# Nanobody design against TonB

The target is the energy transducer TonB from Rhodospirillaceae.

Target sequence: MIRSCARPPYPEGARHRGETGTVILNLKIDASGRLVDRAVVVSSGHARLDTAALNGLARCRFAPATRNGVPEPGWVKLRYVWTLD

Starting nanobody (both chains are numbered sequentially, with no antibody scheme): QVQLQESGGGLVQAGGSLRLSCAASGNISSRYDMGWYRQAPGKERELVASIISRTVTNYADSVKGRFTISRDNAKNTVYLQMNSLKPEDTAVYYCAAIRIKRNTWTLFSADSVNYWGQGTQVTVSS

A model of the two together, with the target as the first chain:
Amino acid sequence: MIRSCARPPYPEGARHRGETGTVILNLKIDASGRLVDRAVVVSSGHARLDTAALNGLARCRFAPATRNGVPEPGWVKLRYVWTLD
Amino acid sequence: QVQLQESGGGLVQAGGSLRLSCAASGNISSRYDMGWYRQAPGKERELVASIISRTVTNYADSVKGRFTISRDNAKNTVYLQMNSLKPEDTAVYYCAAIRIKRNTWTLFSADSVNYWGQGTQVTVSS
Repeated sequence: MIRSCARPPYPEGARHRGETGTVILNLKIDASGRLVDRAVVVSSGHARLDTAALNGLARCRFAPATRNGVPEPGWVKLRYVWTLD
Repeated sequence: QVQLQESGGGLVQAGGSLRLSCAASGNISSRYDMGWYRQAPGKERELVASIISRTVTNYADSVKGRFTISRDNAKNTVYLQMNSLKPEDTAVYYCAAIRIKRNTWTLFSADSVNYWGQGTQVTVSS
């Protein structure tokens, strides 16, 4: 379902504040491969990091899920671990 | 290195239940997201269920409400409870582990799987 996904830049405000954490997103991809819904299911604990992950999806290319070779809508979860080391 | 071993497969009549287990070797359950995939003859391997962390689950639409994935980190084991089984659930079921990466995306797809189990056959008769 994910063809490619560039890493989002670390938000400067979060970097300067030493903010880190794990965000988990839920994405809905339609039968044509378009991202039609997105949500944070587990927050990193920091709004800047959560928003950066959501906005970073603009740098992703998606493909539809298939069932027996037929494209269909589907949900997929992604994890992003923000760390400063 | 991780080794995954499935158990609990077998033959069952439609409407029945099975519980699959996946025992993992090593001290890596906190470093991996886990899932179950299945493959019917002549078809692509497909995601059935995944568990991310201890609480975030994802299910194929075809199994929602019937299957439940769970994880016991103390036993280093992942389970798939399969209820209301249908003949179309007939497949080899594979346990899968995907390594958690830092400062990049971790995808829950077959192409991202680092370790597969050997598979366990589930056959649902009508």

All structures and changes in binding described here are computed predictions, not measurements.

## The CDR3 loop

The binder mutation T104→K leaves computed binding about level with the starting design, and is not kept. Threonine and lysine both rest against the target's R7, so the longer, charged side chain finds no new partner.

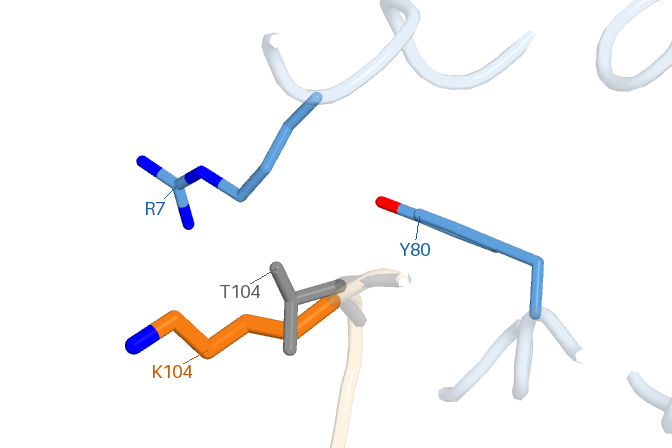
T104→K near target R7 and Y80, with the old side chain in gray, the new one in orange and target residues in blue. Each close-up shows one of several predicted models, with close polar atoms joined by dashes; the description keeps to bonds found in a majority of the models.

L107→I ranks higher and becomes the best design so far. Leucine touches the target's I2, while isoleucine also reaches L78, so branching nearer the backbone probably suits this hydrophobic patch. Elsewhere, binder E44 gains a hydrogen bond to target T66.

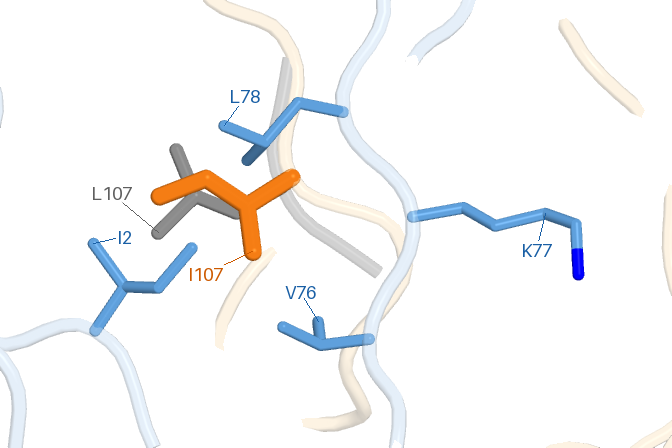
L107→I with target I2, V76, K77 and L78.

With W105→F, computed binding goes down sharply. The tryptophan fills a pocket formed by target C5, P8, L25, A53, L57, L78 and Y80, and hydrogen-bonds to the backbone of A6. Phenylalanine keeps most of these neighbors and adds G56 and C60, but loses L25 and has no ring NH for the hydrogen bond. Binder N103 and T104 also lose packing, suggesting that the tryptophan helps seat the loop.

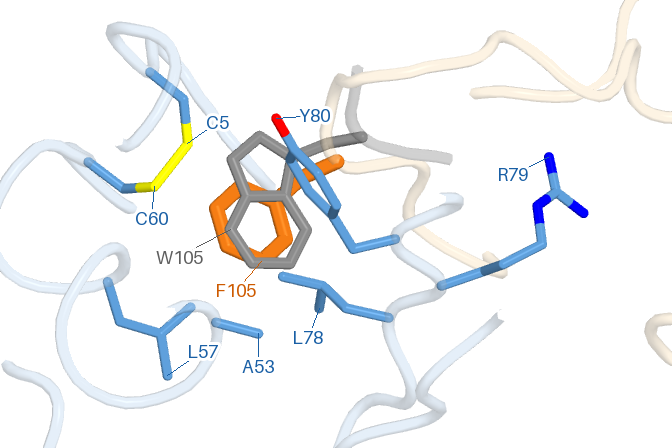
W105→F among target C5, A53, L57, C60, L78 and Y80.

I100→T is predicted to be damaging. In the best design so far, I100 only grazes target R79, as does the threonine. However, the salt bridge from binder R102 to target D85 disappears, so the effect may come through the loop's shape.

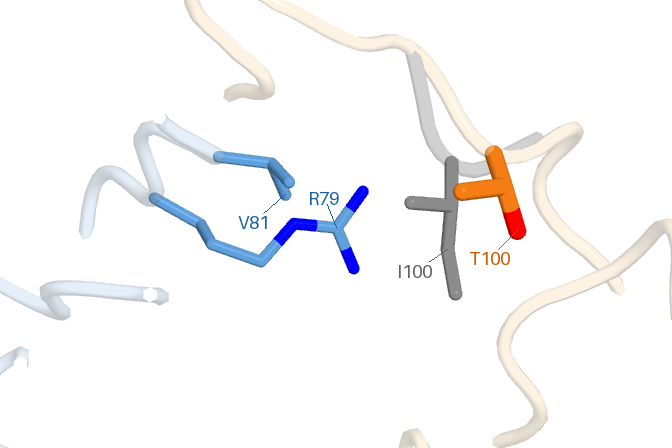
I100→T beside target R79 and V81.

T106→Q ranks about the same and is set aside. Both residues form a backbone-to-backbone hydrogen bond with target R79. Glutamine trades threonine's packing against that arginine for another hydrogen bond, apparently an even exchange.

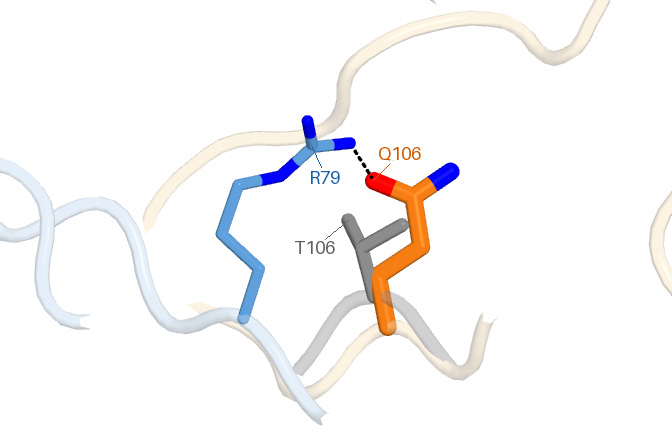
T106→Q beside target R79.

The predicted effect of I100→S is negative. Serine also makes only glancing contact with target R79, and binder R102 again loses its salt bridge to target D85. Since both small polar replacements behave alike, isoleucine's hydrophobic bulk may support CDR3.

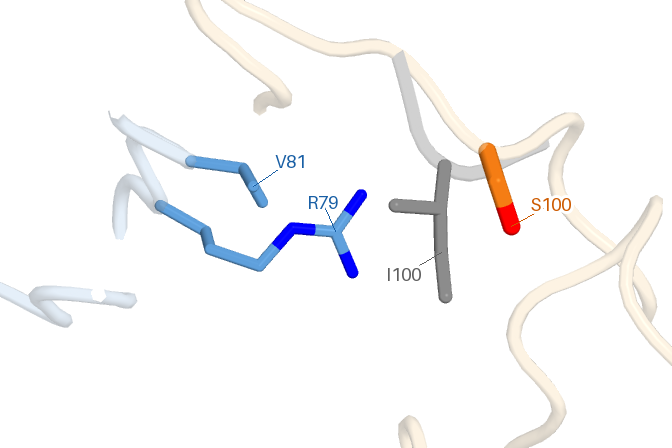
I100→S beside target R79 and V81.

## CDR2 and the middle of CDR3

Together, Y59→D and N103→W are predicted to be tolerated, with no gain, and neither is kept. Position 59 gives up a faint contact with target K77. N103 hydrogen-bonds to target Y80, V81 and T83, largely through backbone atoms, whereas tryptophan simply lies against T83 and D85. The added packing may offset the lost bonds.

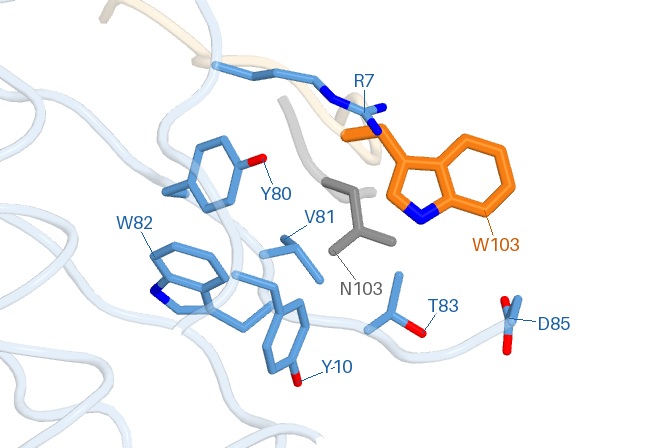
N103→W near target Y80, V81, T83 and D85.

The variant with I52→R and W105→L ranks far lower. The complex cannot be modelled with confidence, so there are no new contacts to interpret. Leucine is probably too small for the tryptophan's pocket, and arginine puts a charge where isoleucine met target I24, but their effects cannot be separated.

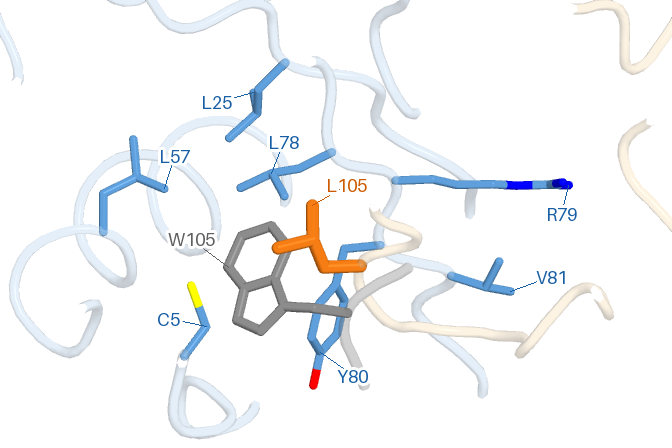
W105→L, laid onto the earlier design's pose, with target C5, L25, L57, L78 and Y80.

Computed binding goes down with N58→D and W105→F. Where asparagine only leaned on target K77, aspartate forms a salt bridge. Phenylalanine again misses target L25 and the A6 backbone. The drop is smaller than with W105→F alone, so the salt bridge may compensate in part.

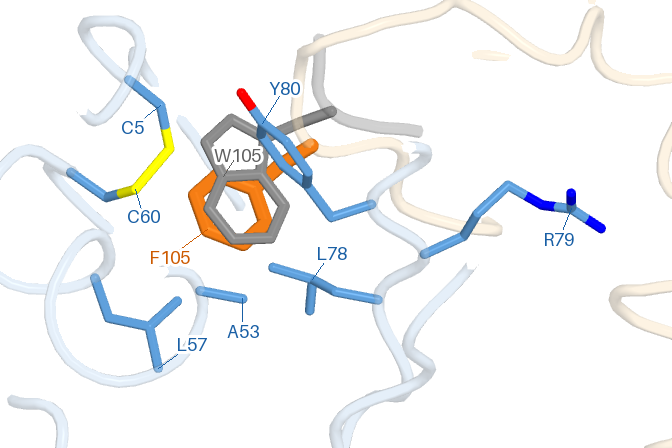
W105→F with target C5, A53, L57, C60, L78 and Y80.

## The pocket and the flanking CDR3 residues

Combining W105→F with D111→E has a strongly negative predicted effect. Neither acidic residue at 111 keeps a steady contact with the target. Phenylalanine now loses target P8 as well as L25 and A6, and binder R102 parts from target D85. W105→F alone is enough to account for a drop this large.

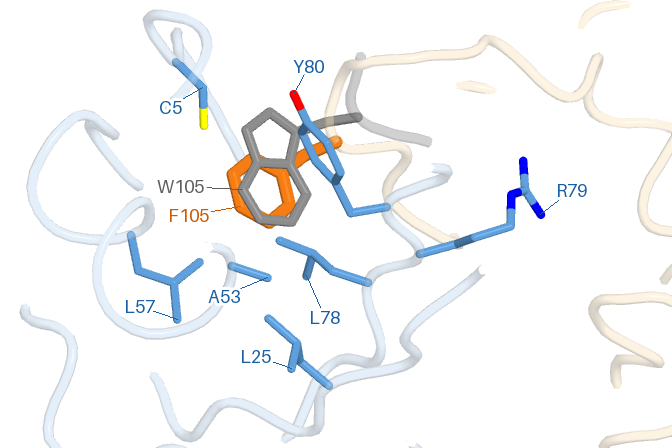
W105→F with target C5, L25, A53, L57, L78 and Y80.

R102→P with W105→F ranks lower. Proline still touches target T83 but cannot replace arginine's salt bridge to D85, and phenylalanine makes the same pocket contacts as it does alone. The contacts do not explain why this pair fares less badly than the single mutation.

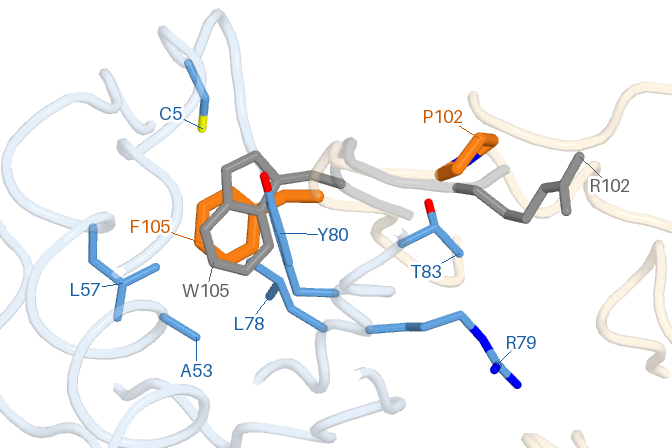
R102→P and W105→F near target C5, L57, L78, Y80 and T83.

T104→I plus W105→M is predicted to be severely damaging, and no reliable bound arrangement emerges. Flexible methionine lacks tryptophan's broad ring and NH, making it the likelier cause. Isoleucine at 104, where threonine met target R7, is not tested separately.

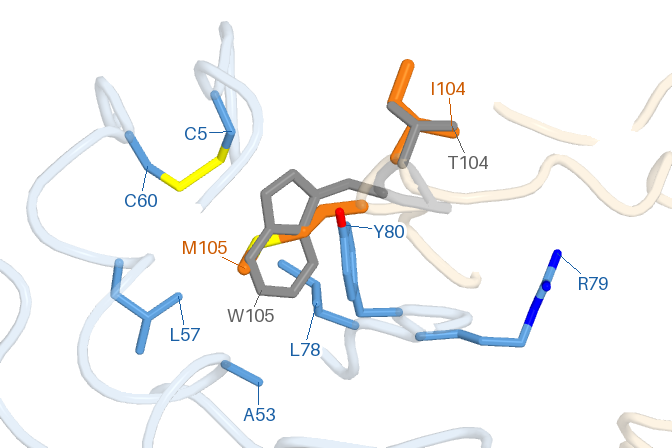
T104→I and W105→M with target C5, A53, L57, C60, L78 and Y80.

## The target's N-terminus and central strands

For T106→S with I107→E, computed binding goes down. Serine preserves threonine's contacts with target R79. Glutamate hydrogen-bonds to the backbone of target M1 and I2, but brings a charge against hydrophobic I2, V76 and L78. Binder F108 also loses its backbone hydrogen bond with target K77. The charge and the disturbed strand pairing plausibly outweigh the new bonds.

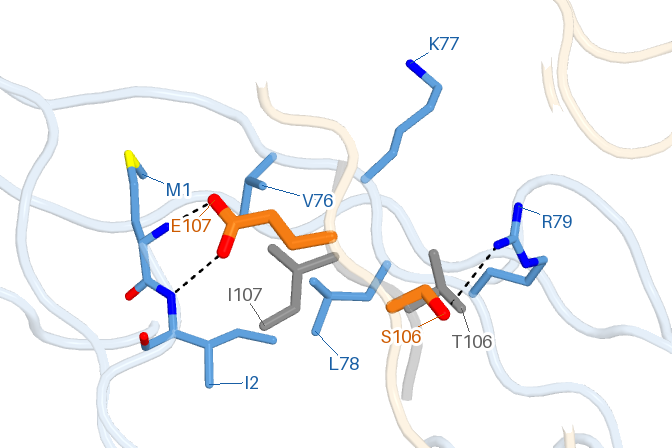
T106→S and I107→E with target M1, I2, V76, K77, L78 and R79.

I52→L with T106→Q is predicted to be advantageous, and both are carried into the new best design so far. Position 52 shifts its contact from target I24 to T22. Binder V56 also meets T22, and binder N58 gains a hydrogen bond to target K77. Glutamine keeps the backbone bond and the packing with target R79 while adding a hydrogen bond. Because T106→Q alone was neutral, the gain probably comes from the leucine or from the combination.

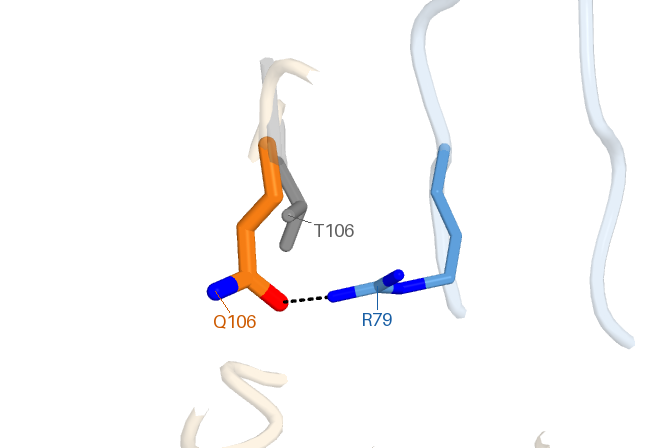
T106→Q next to target R79.

L52→Y together with W105→F ranks much lower. Tyrosine leaves target T22 for I24 and K77, hydrogen-bonding to the K77 backbone, while binder Y59 loses its own bond to that residue. Phenylalanine once more lacks the contacts with target L25 and A6. W105→F was already very costly alone, so this says little about the tyrosine.

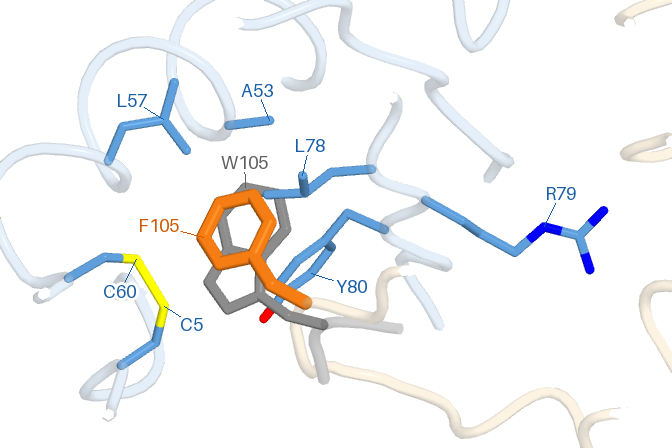
W105→F amid target C5, A53, L57, C60, L78 and Y80.

V56→G has a negative predicted effect. Valine sits against target T22, while glycine has no lasting target contact. Binder S53 and T55 form new hydrogen bonds with T22, but binder N58 moves from target I24 and K77 to V42. The valine likely both supplies packing and holds CDR2 in place.

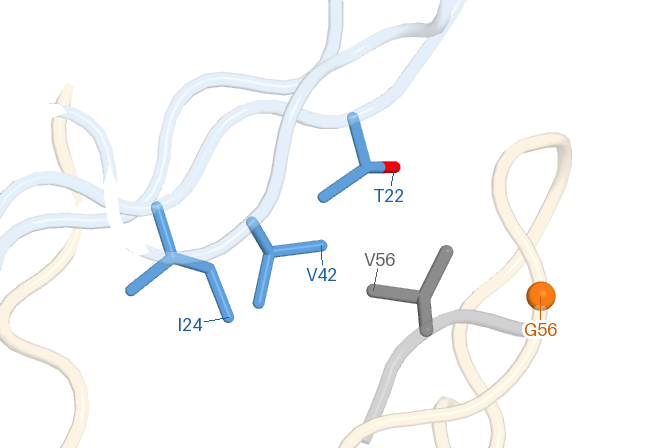
V56→G near target T22, I24 and V42.

## The whole interface

The best design overall carries I52→L, T106→Q and L107→I. It ranks far higher than the start, and its interface is predicted with confidence.

Final sequence: QVQLQESGGGLVQAGGSLRLSCAASGNISSRYDMGWYRQAPGKERELVASILSRTVTNYADSVKGRFTISRDNAKNTVYLQMNSLKPEDTAVYYCAAIRIKRNTWQIFSADSVNYWGQGTQVTVSS

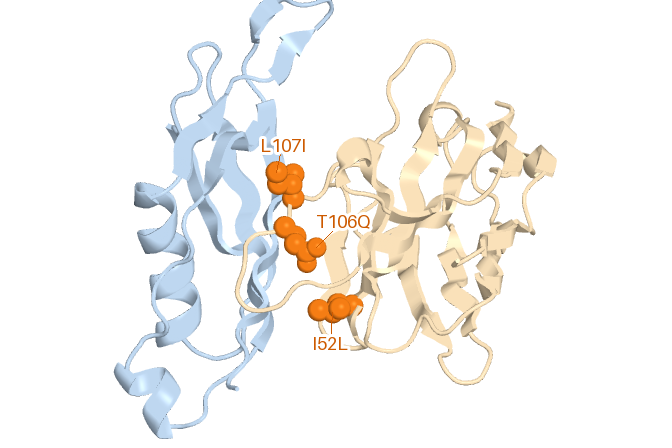
The final complex, with the target in pale blue, the binder in pale orange and side chains that differ from the start as orange spheres.

Above all, the predictions favor tryptophan at binder position 105, filling the hydrophobic pocket and bonding to the backbone of target A6. Every variant with phenylalanine, leucine or methionine there ranks lower.

Next to it, binder Q106 and F108 pair backbone to backbone with target R79 and K77. Threonine and glutamine both serve at 106. Position 107 favors a branched hydrophobic residue against target I2 and L78, with isoleucine ahead of leucine, and a charge there is probably best avoided.

In CDR2, the predictions favor aliphatic side chains, L52 and V56, against target T22, and a polar residue at 58 facing target K77. Binder D33 and R102 form salt bridges with target R79 and D85, although neither is tested alone. Positions 103 and 104 appear more permissive.

Small polar residues at binder position 100 and glycine at 56 are disfavored. Several lower-ranking variants gain hydrogen bonds, so the predictions favor preserving the pocket fit and loop support over adding polar contacts at their expense.